Client: The target is a Roadblock/LC7 domain-containing protein from Comamonadaceae.

Target sequence: MTTVEAFIYQLAAFPGVEGCALVDADTGMAWHHAGSMPDMEQIGEASIEFWRVHKRLSSHFRDFGNFNSSAHSFANRVIALFPCSREPALVLVCVATKGNIDWVRWGEKLAGLKHALALPRDQHLAGG

Starting minibinder: MKDLSKEELEALLNILENFLFAVEMRMSEYKASPDGDSEETKKKLKELEKEEKFLKSLIEEVERAIKEAEEEEEED

Here is the predicted structure of the unmutated complex.
């Protein structure tokens, strides 16, 4: 299990989080996914279109500053997207219930994923 | 709260949860920042922690009101 893959499992394991997928925005394919949501890979890959729309329209928002995240609220769930790296263009997709989620600790774990993705590729591997 | 319908309470809960998400994500960004020990960052975190606590308290009140409304529907 790679270091990056381990982060995906940890992010998906938070109470209230139903799944996570790390999706390559250029290919549209998930590198990793985890969680209790049975269709998480398919949901993650479908959700990348929300990010792609932002990228296509980004010239309209040049003065807004860097894009941080998006959240798409449904009746029972939220889909949230977080850009994690630019080259490769990776986006973390998170599916979660509404309420009772420790987003502070979750976000700290997400920062760890972003750090791991910034390291040289051979350091993405889990030790040993 | 006693003047709000269940539907209005659920809408309010959704709004509060969205605000709480934004506050908590902002807190995580400051905590992960290389400047995490700076006095400005500590001040910003204290302000966000107050907002977080307030929002959590409101969310708990709204959740209780929703449960009370559901119990009344079952009795009727």
């Amino acid at each position: 299990m790679t270091t990056v893959e381990a982060f995906i499992y940890q992010l998906a394991a938070f109470p209230g989080v139903e799944g996570c997928a790390l999706v390559d925005a250029d290919t549209g394919m998930a590198w990793h996914h985890a969680g209790s949501m049975p269709d998480m890979e398919q949901i993650g890959e479908a959700s990348i279109e929300f990010w792609r729309v932002h990228k296509r329209l980004s010239s309209h928002f040049r003065d807004f500053g860097n894009f941080n995240s998006s959240a798409h609220s449904f009746a029972n769930r939220v889909i949230a997207l977080f850009p994690c790296s630019r080259e490769p263009a990776l986006v973390l997709v998170c599916v979660a219930t509404k309420g009772n989620i420790d987003w502070v600790r979750w976000g700290e774990k997400l920062a760890g994923l972003k750090h791991a993705l910034a390291l040289p590729r051979d350091q993405h591997l889990a030790g040993g | 709260m006693k003047d709000l319908s269940k539907e209005e309470l659920e809408a309010l809960l959704n709004i509060l949860e969205n605000f709480l998400f934004a506050v908590e994500m902002r807190m995580s960004e400051y905590k992960a920042s290389p400047d995490g020990d700076s006095e400005e960052t500590k001040k910003k975190l204290k302000e966000l922690e107050k907002e977080e606590k307030f929002l959590k308290s409101l969310i708990e009140e709204v959740e209780r009101a929703i449960k009370e409304a559901e119990e009344e529907e079952e009795e009727d």

Consultant: All structures and binding effects here are predictions, since none of these binders has been made or tested.

Client: The first trial puts E24R and S28A into the binder. What happens?

Consultant: The modelled interface deteriorates sharply, and the variant has no reliable placement. Both positions lie on the binder's first helix. Glu24 hydrogen-bonds to the backbone of target Trp103 and rests against Trp103 and Val104, while Ser28 sits against target Val104 and Gly107. Arginine's side chain cannot accept a hydrogen bond as glutamate's can, which may matter, but either change could be responsible. The starting design remains the parent, meaning the best so far.

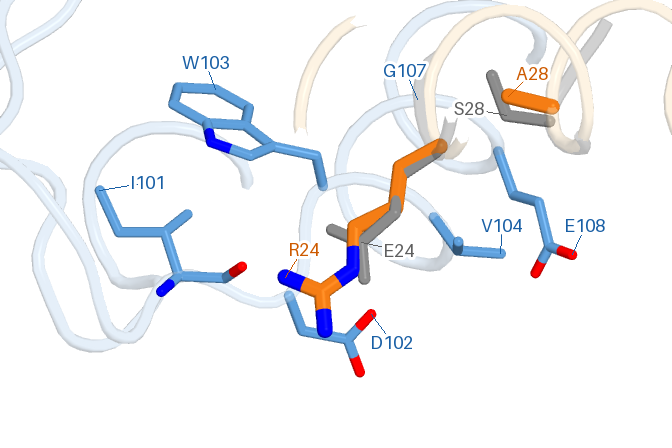
E24R and S28A, laid onto the parent's pose near target Trp103, Val104 and Gly107, with old side chains gray, new ones orange and target residues blue. These views use one predicted model apiece and draw its polar contacts as dashes; only those that persist from model to model count as bonds in the text.

Client: What about E17Y with A32T?

Consultant: The modelled interface improves, making this the new parent. On the first helix, binder Glu17 lies against target loop residues Lys98 and Gly99; tyrosine keeps the Gly99 contact. Binder Ala32 only grazes target Ala111, whereas the larger threonine settles against Glu108 and Ala111. Fuller packing at either spot could explain the gain, which comes despite binder Glu24 now lying near the similarly charged target Asp102.

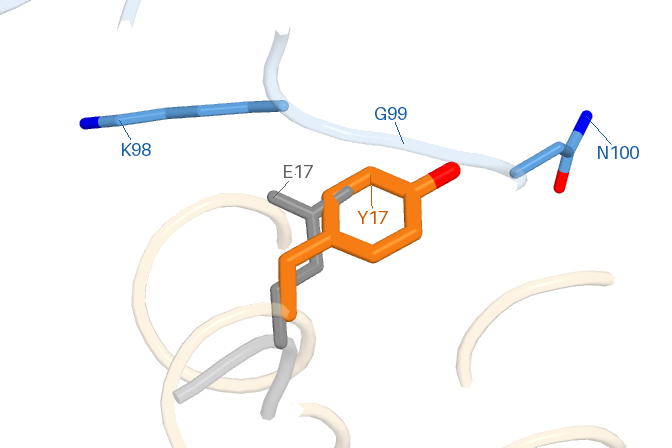
E17Y beside target Lys98, Gly99 and Asn100.

Client: And F21I with M25W?

Consultant: That pair is expected to reduce affinity greatly, and no dependable binding pose emerges. Binder Phe21 and Met25, a helical turn apart, both meet target Phe82 and Trp103, and Met25 also reaches Trp106 and Gly107. Isoleucine gives up a ring in this aromatic patch, while tryptophan may be too bulky for the space a flexible methionine fills.

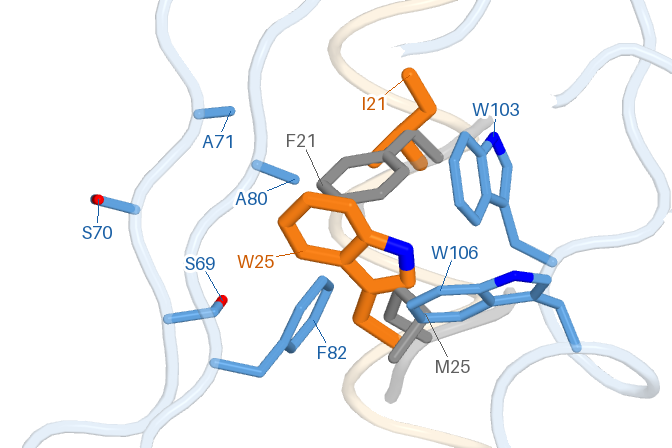
F21I and M25W near target Phe82, Trp103 and Trp106.

Client: How do E29K and E52Y fare?

Consultant: The modelled interface deteriorates markedly. Binder residue 29 only brushes target Asn68, as glutamate or lysine. On the second helix, Glu52 skims target Val104, and tyrosine finds no lasting contact. Elsewhere, binder Glu24 loses its hydrogen bond to target Trp103, and binder Lys31 its salt bridge to target Glu108. Those losses may explain the decline, though the contacts don't show how such peripheral changes cause them.

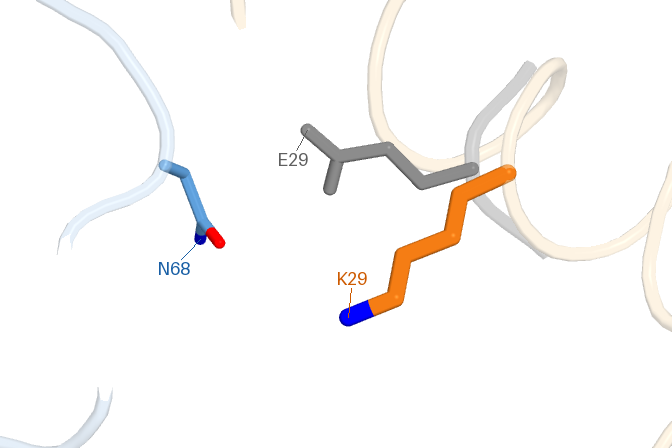
E29K beside target Asn68.

Client: Next, M25W with E29Y?

Consultant: A large reduction in affinity is expected, with no trustworthy pose. Binder Glu29 hardly meets the target, whereas Met25 nestles among target Phe82, Trp103, Trp106 and Gly107. Crowding by tryptophan is again plausible, but position 29 also changed in the previous trial, so it cannot be dismissed.

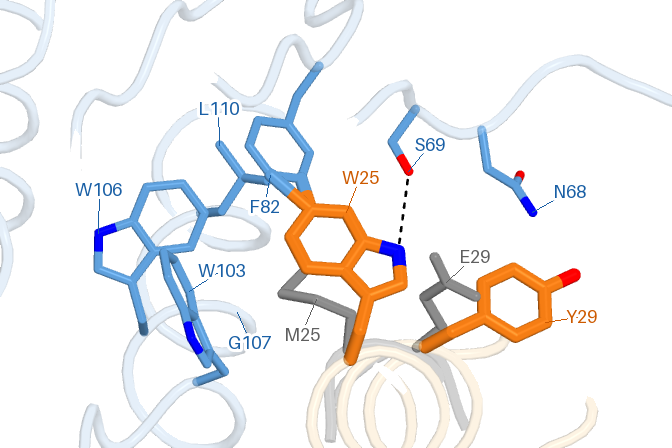
M25W and E29Y near target Asn68, Phe82, Trp103 and Trp106.

Client: What if E29Y is paired with E24K?

Consultant: The modelled interface deteriorates severely, leaving the binder's position uncertain. Lysine at binder position 24 might seem a good partner for target Asp102, but it cannot accept a hydrogen bond from the Trp103 backbone. That bond may be worth more than relief from charge repulsion, although tyrosine replacing binder Glu29, near target Asn68, could also contribute.

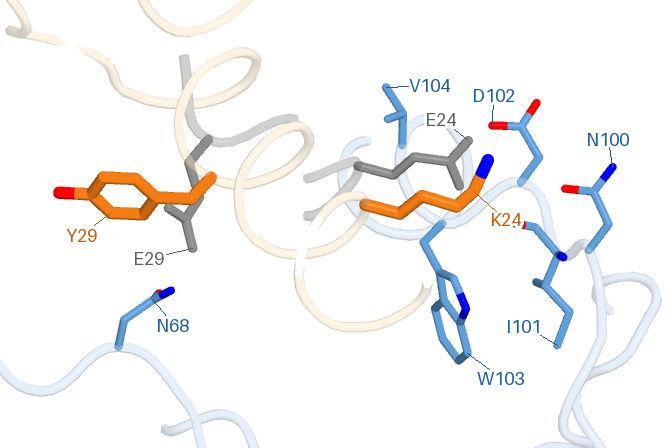
E24K and E29Y near target Asn68, Asp102, Trp103 and Val104.

Client: And E24Y with M25I?

Consultant: Affinity is expected to fall steeply, and the binder has no convincing pose. Both original side chains engage target Trp103. Tyrosine swaps Glu24's carboxylate for a bulky ring, and isoleucine, shorter and branched near the backbone, may not span the patch as Met25 does.

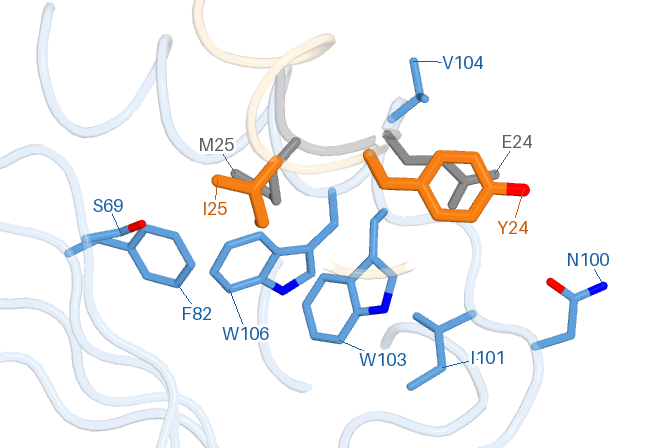
E24Y and M25I near target Phe82, Trp103, Val104 and Trp106.

Client: What do Y17Q and E24D do?

Consultant: They are expected to reduce affinity. Binder Gln17 trades tyrosine's contact with target Gly99 for a hydrogen bond to the backbone of target Lys98. Binder Asp24 still touches target Trp103 and Val104 and avoids the close approach to Asp102, but the bond to the Trp103 backbone is gone. Being one carbon shorter than glutamate, aspartate probably cannot reach.

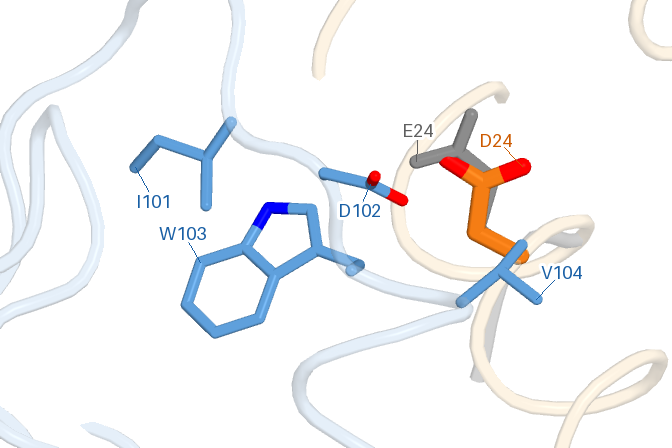
E24D beside target Asp102, Trp103 and Val104.

Client: How about F21V with E63L?

Consultant: The modelled interface deteriorates drastically, with no credible placement. Binder Glu63, on the second helix, has no consistent target contact, so suspicion falls mainly on Phe21. Valine is hydrophobic but probably too small to replace its ring against target Phe82 and Trp103.

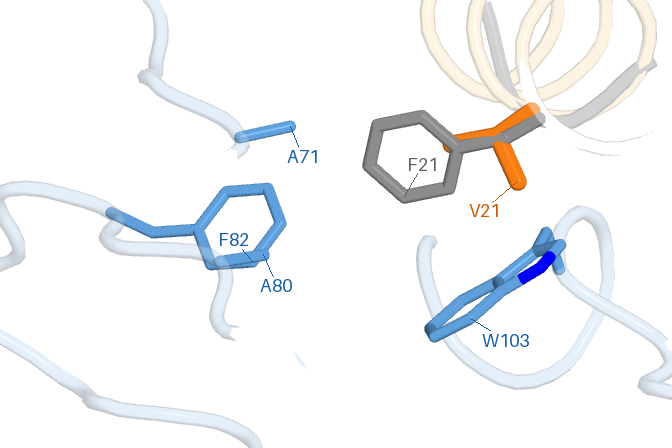
F21V, laid onto the parent's pose near target Ala71, Ala80, Phe82 and Trp103.

Client: And Y17M with E24D?

Consultant: Here a large loss of affinity is expected. Binder Asp24 again keeps its packing without the hydrogen bond. Binder Met17 only skims target Lys98, Gly99 and Asn100, where tyrosine rests on Gly99, and binder Met25 loses contact with target Trp103. Only position 17 differs from the Y17Q and E24D variant, which declines less, so alongside Asp24 methionine seems to hold this loop less well than glutamine.

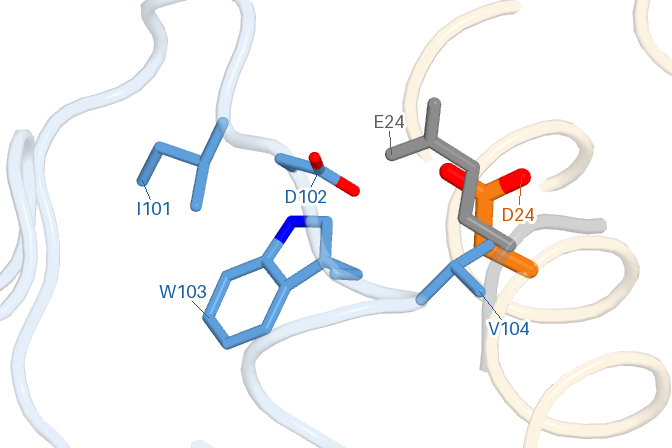
E24D near target Ile101, Asp102, Trp103 and Val104.

Client: What comes of N18M and K50E?

Consultant: Together they are expected to enhance affinity, and both pass into the new parent. On the first helix, binder Asn18 only brushes target Ser73, while the longer, nonpolar methionine reaches Val78 on a target strand. That hydrophobic contact is the likelier explanation. Binder residue 50, on the second helix, has no persistent target contact either way, though its charge reversal could act indirectly.

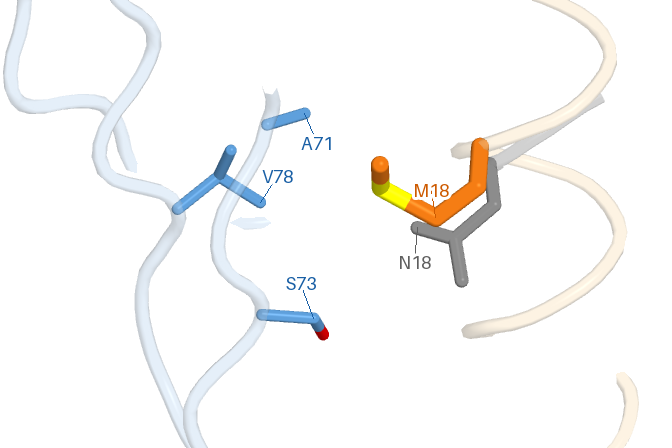
N18M near target Ala71, Ser73 and Val78.

Client: Now F21S with E24Y?

Consultant: The modelled interface deteriorates greatly, and no pose can be trusted. Small, polar serine cannot cover target Phe82 and Trp103 as binder Phe21 does, and tyrosine removes the Glu24 carboxylate that bonds to the target backbone. Either loss might be enough.

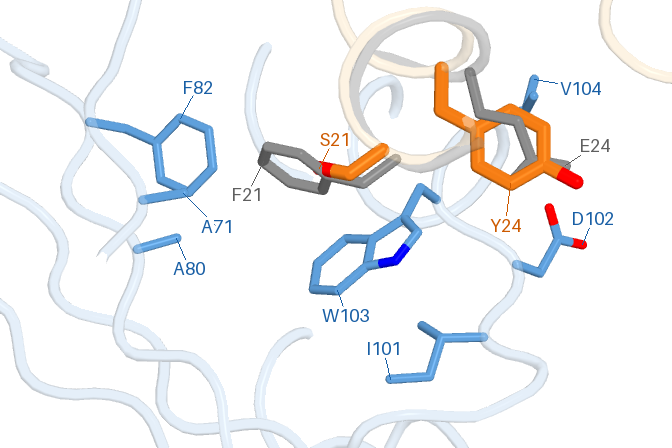
F21S and E24Y, laid onto the parent's pose near target Phe82, Trp103 and Val104.

Client: What about E24L and K31R?

Consultant: These are expected to reduce affinity substantially. Binder residue 31 leans on target Val104 as either lysine or arginine. Binder Leu24 keeps the contacts with target Trp103 and Val104 and removes the repulsion with Asp102, but its side chain cannot hydrogen-bond. This suggests that packing alone is insufficient at position 24.

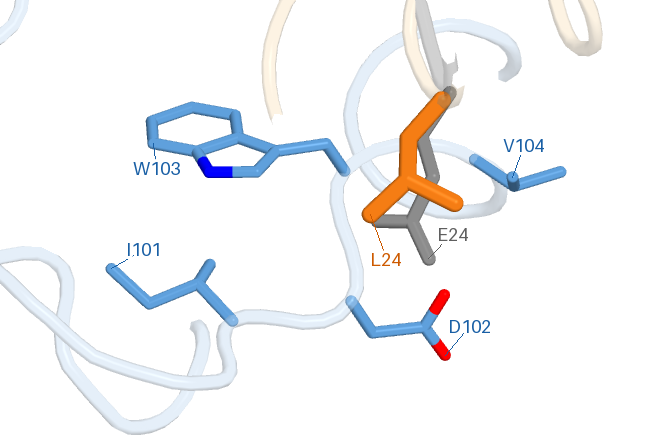
E24L beside target Asp102, Trp103 and Val104.

Client: And Y17F with S28Q?

Consultant: The modelled interface deteriorates heavily, and the pose becomes unreliable. In this parent, binder Tyr17 lies against target Lys98 and Gly99, and phenylalanine removes only its hydroxyl. Binder Ser28 fits against Val104 and Gly107 on the target's helix, where glutamine may lack room. Size cannot explain everything, since the variant with alanine there also fares poorly, and neither substitution appears alone.

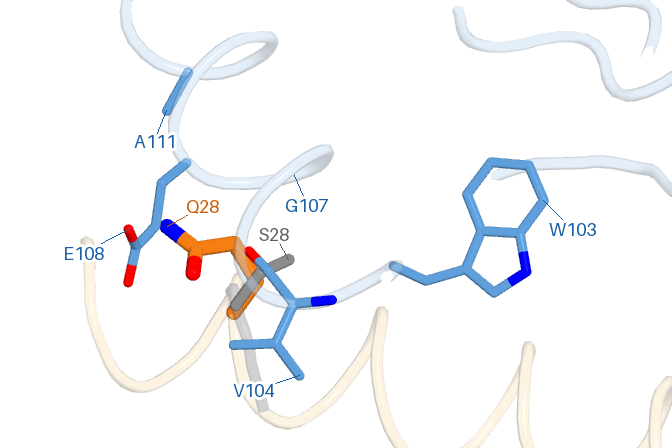
S28Q near target Val104, Gly107 and Glu108.

Client: How do L12V and E52Q turn out?

Consultant: The modelled interface improves, so this becomes the parent. Binder residue 12, on the first helix, makes no regular target contact as leucine or valine. Binder residue 52 just grazes target Val104 before and after losing its charge. The contacts don't explain this gain.

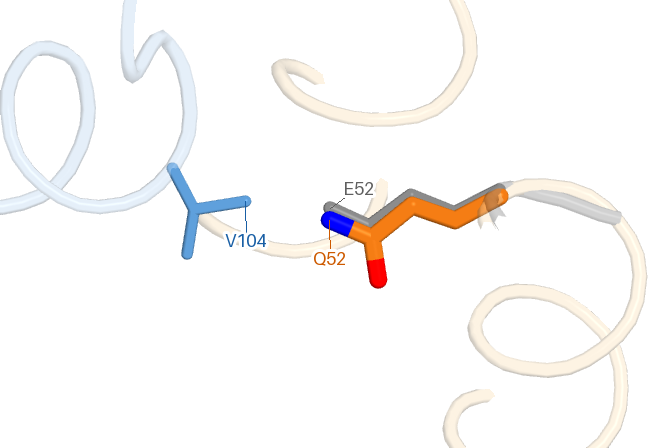
E52Q beside target Val104.

Client: And F21L with E24L?

Consultant: That combination is expected to reduce affinity sharply, with no well-supported pose. Leucine lacks the flat ring that binder Phe21 presents to target Phe82 and Trp103, and at position 24 it forfeits the backbone bond. The earlier Leu24 variant retains a pose, hinting that F21L adds harm, though the two differ elsewhere too.

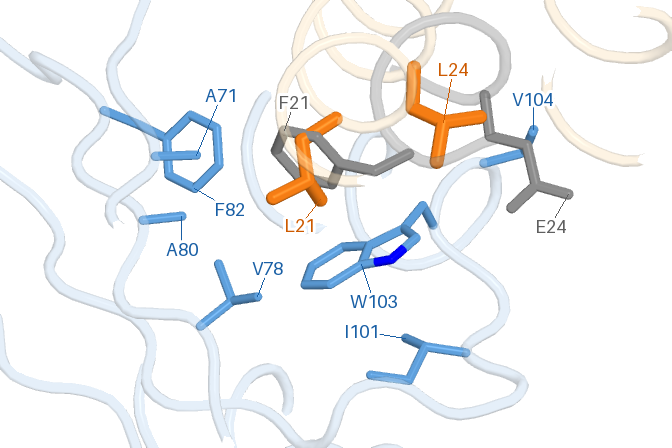
F21L and E24L near target Phe82, Trp103 and Val104.

Client: Which design is best overall?

Consultant: The one carrying L12V, E17Y, N18M, A32T, K50E and E52Q. Its interface is confidently predicted and is expected to give much higher affinity than the start.

Final sequence: MKDLSKEELEAVLNILYMFLFAVEMRMSEYKTSPDGDSEETKKKLKELEEEQKFLKSLIEEVERAIKEAEEEEEED

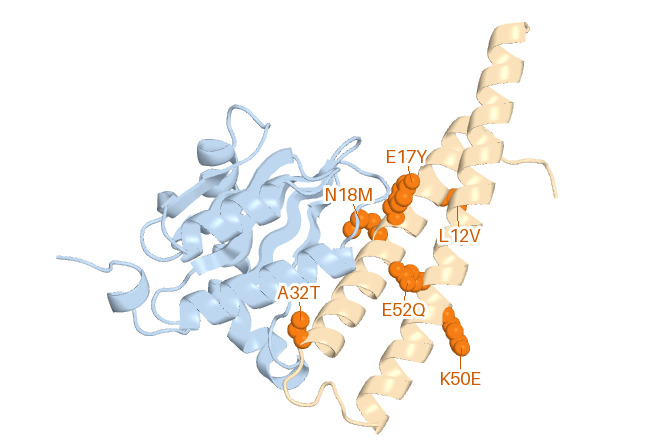
The final complex, with the target pale blue, the binder pale orange and side chains that differ from the start as orange spheres.

Client: So what does this target want from a binder?

Consultant: The predictions favor a helix with an aromatic Phe21 and a flexible, hydrophobic Met25 against target Phe82 and Trp103. They favor Glu24, long enough to hydrogen-bond to the target's Trp103 backbone despite nearby Asp102, and a compact Ser28 against target Val104 and Gly107.

Around that core, the preferred binder has Tyr17 along the target loop from Lys98 to Asn100, Met18 on target Val78, and Thr32 against target Glu108 and Ala111. Binder Asn14 adds contact with target Lys98, and binder Met27 and Lys31 with target Val104.

Because the changes come in pairs, individual effects remain inferences. Still, the predictions argue against smaller, nonaromatic residues at binder position 21, shortening or removing the acidic side chain at 24, bulky or branched replacements at 25, and exchanging the serine at 28. Even peripheral position 29 calls for caution, since both lysine and tyrosine there accompany large predicted losses.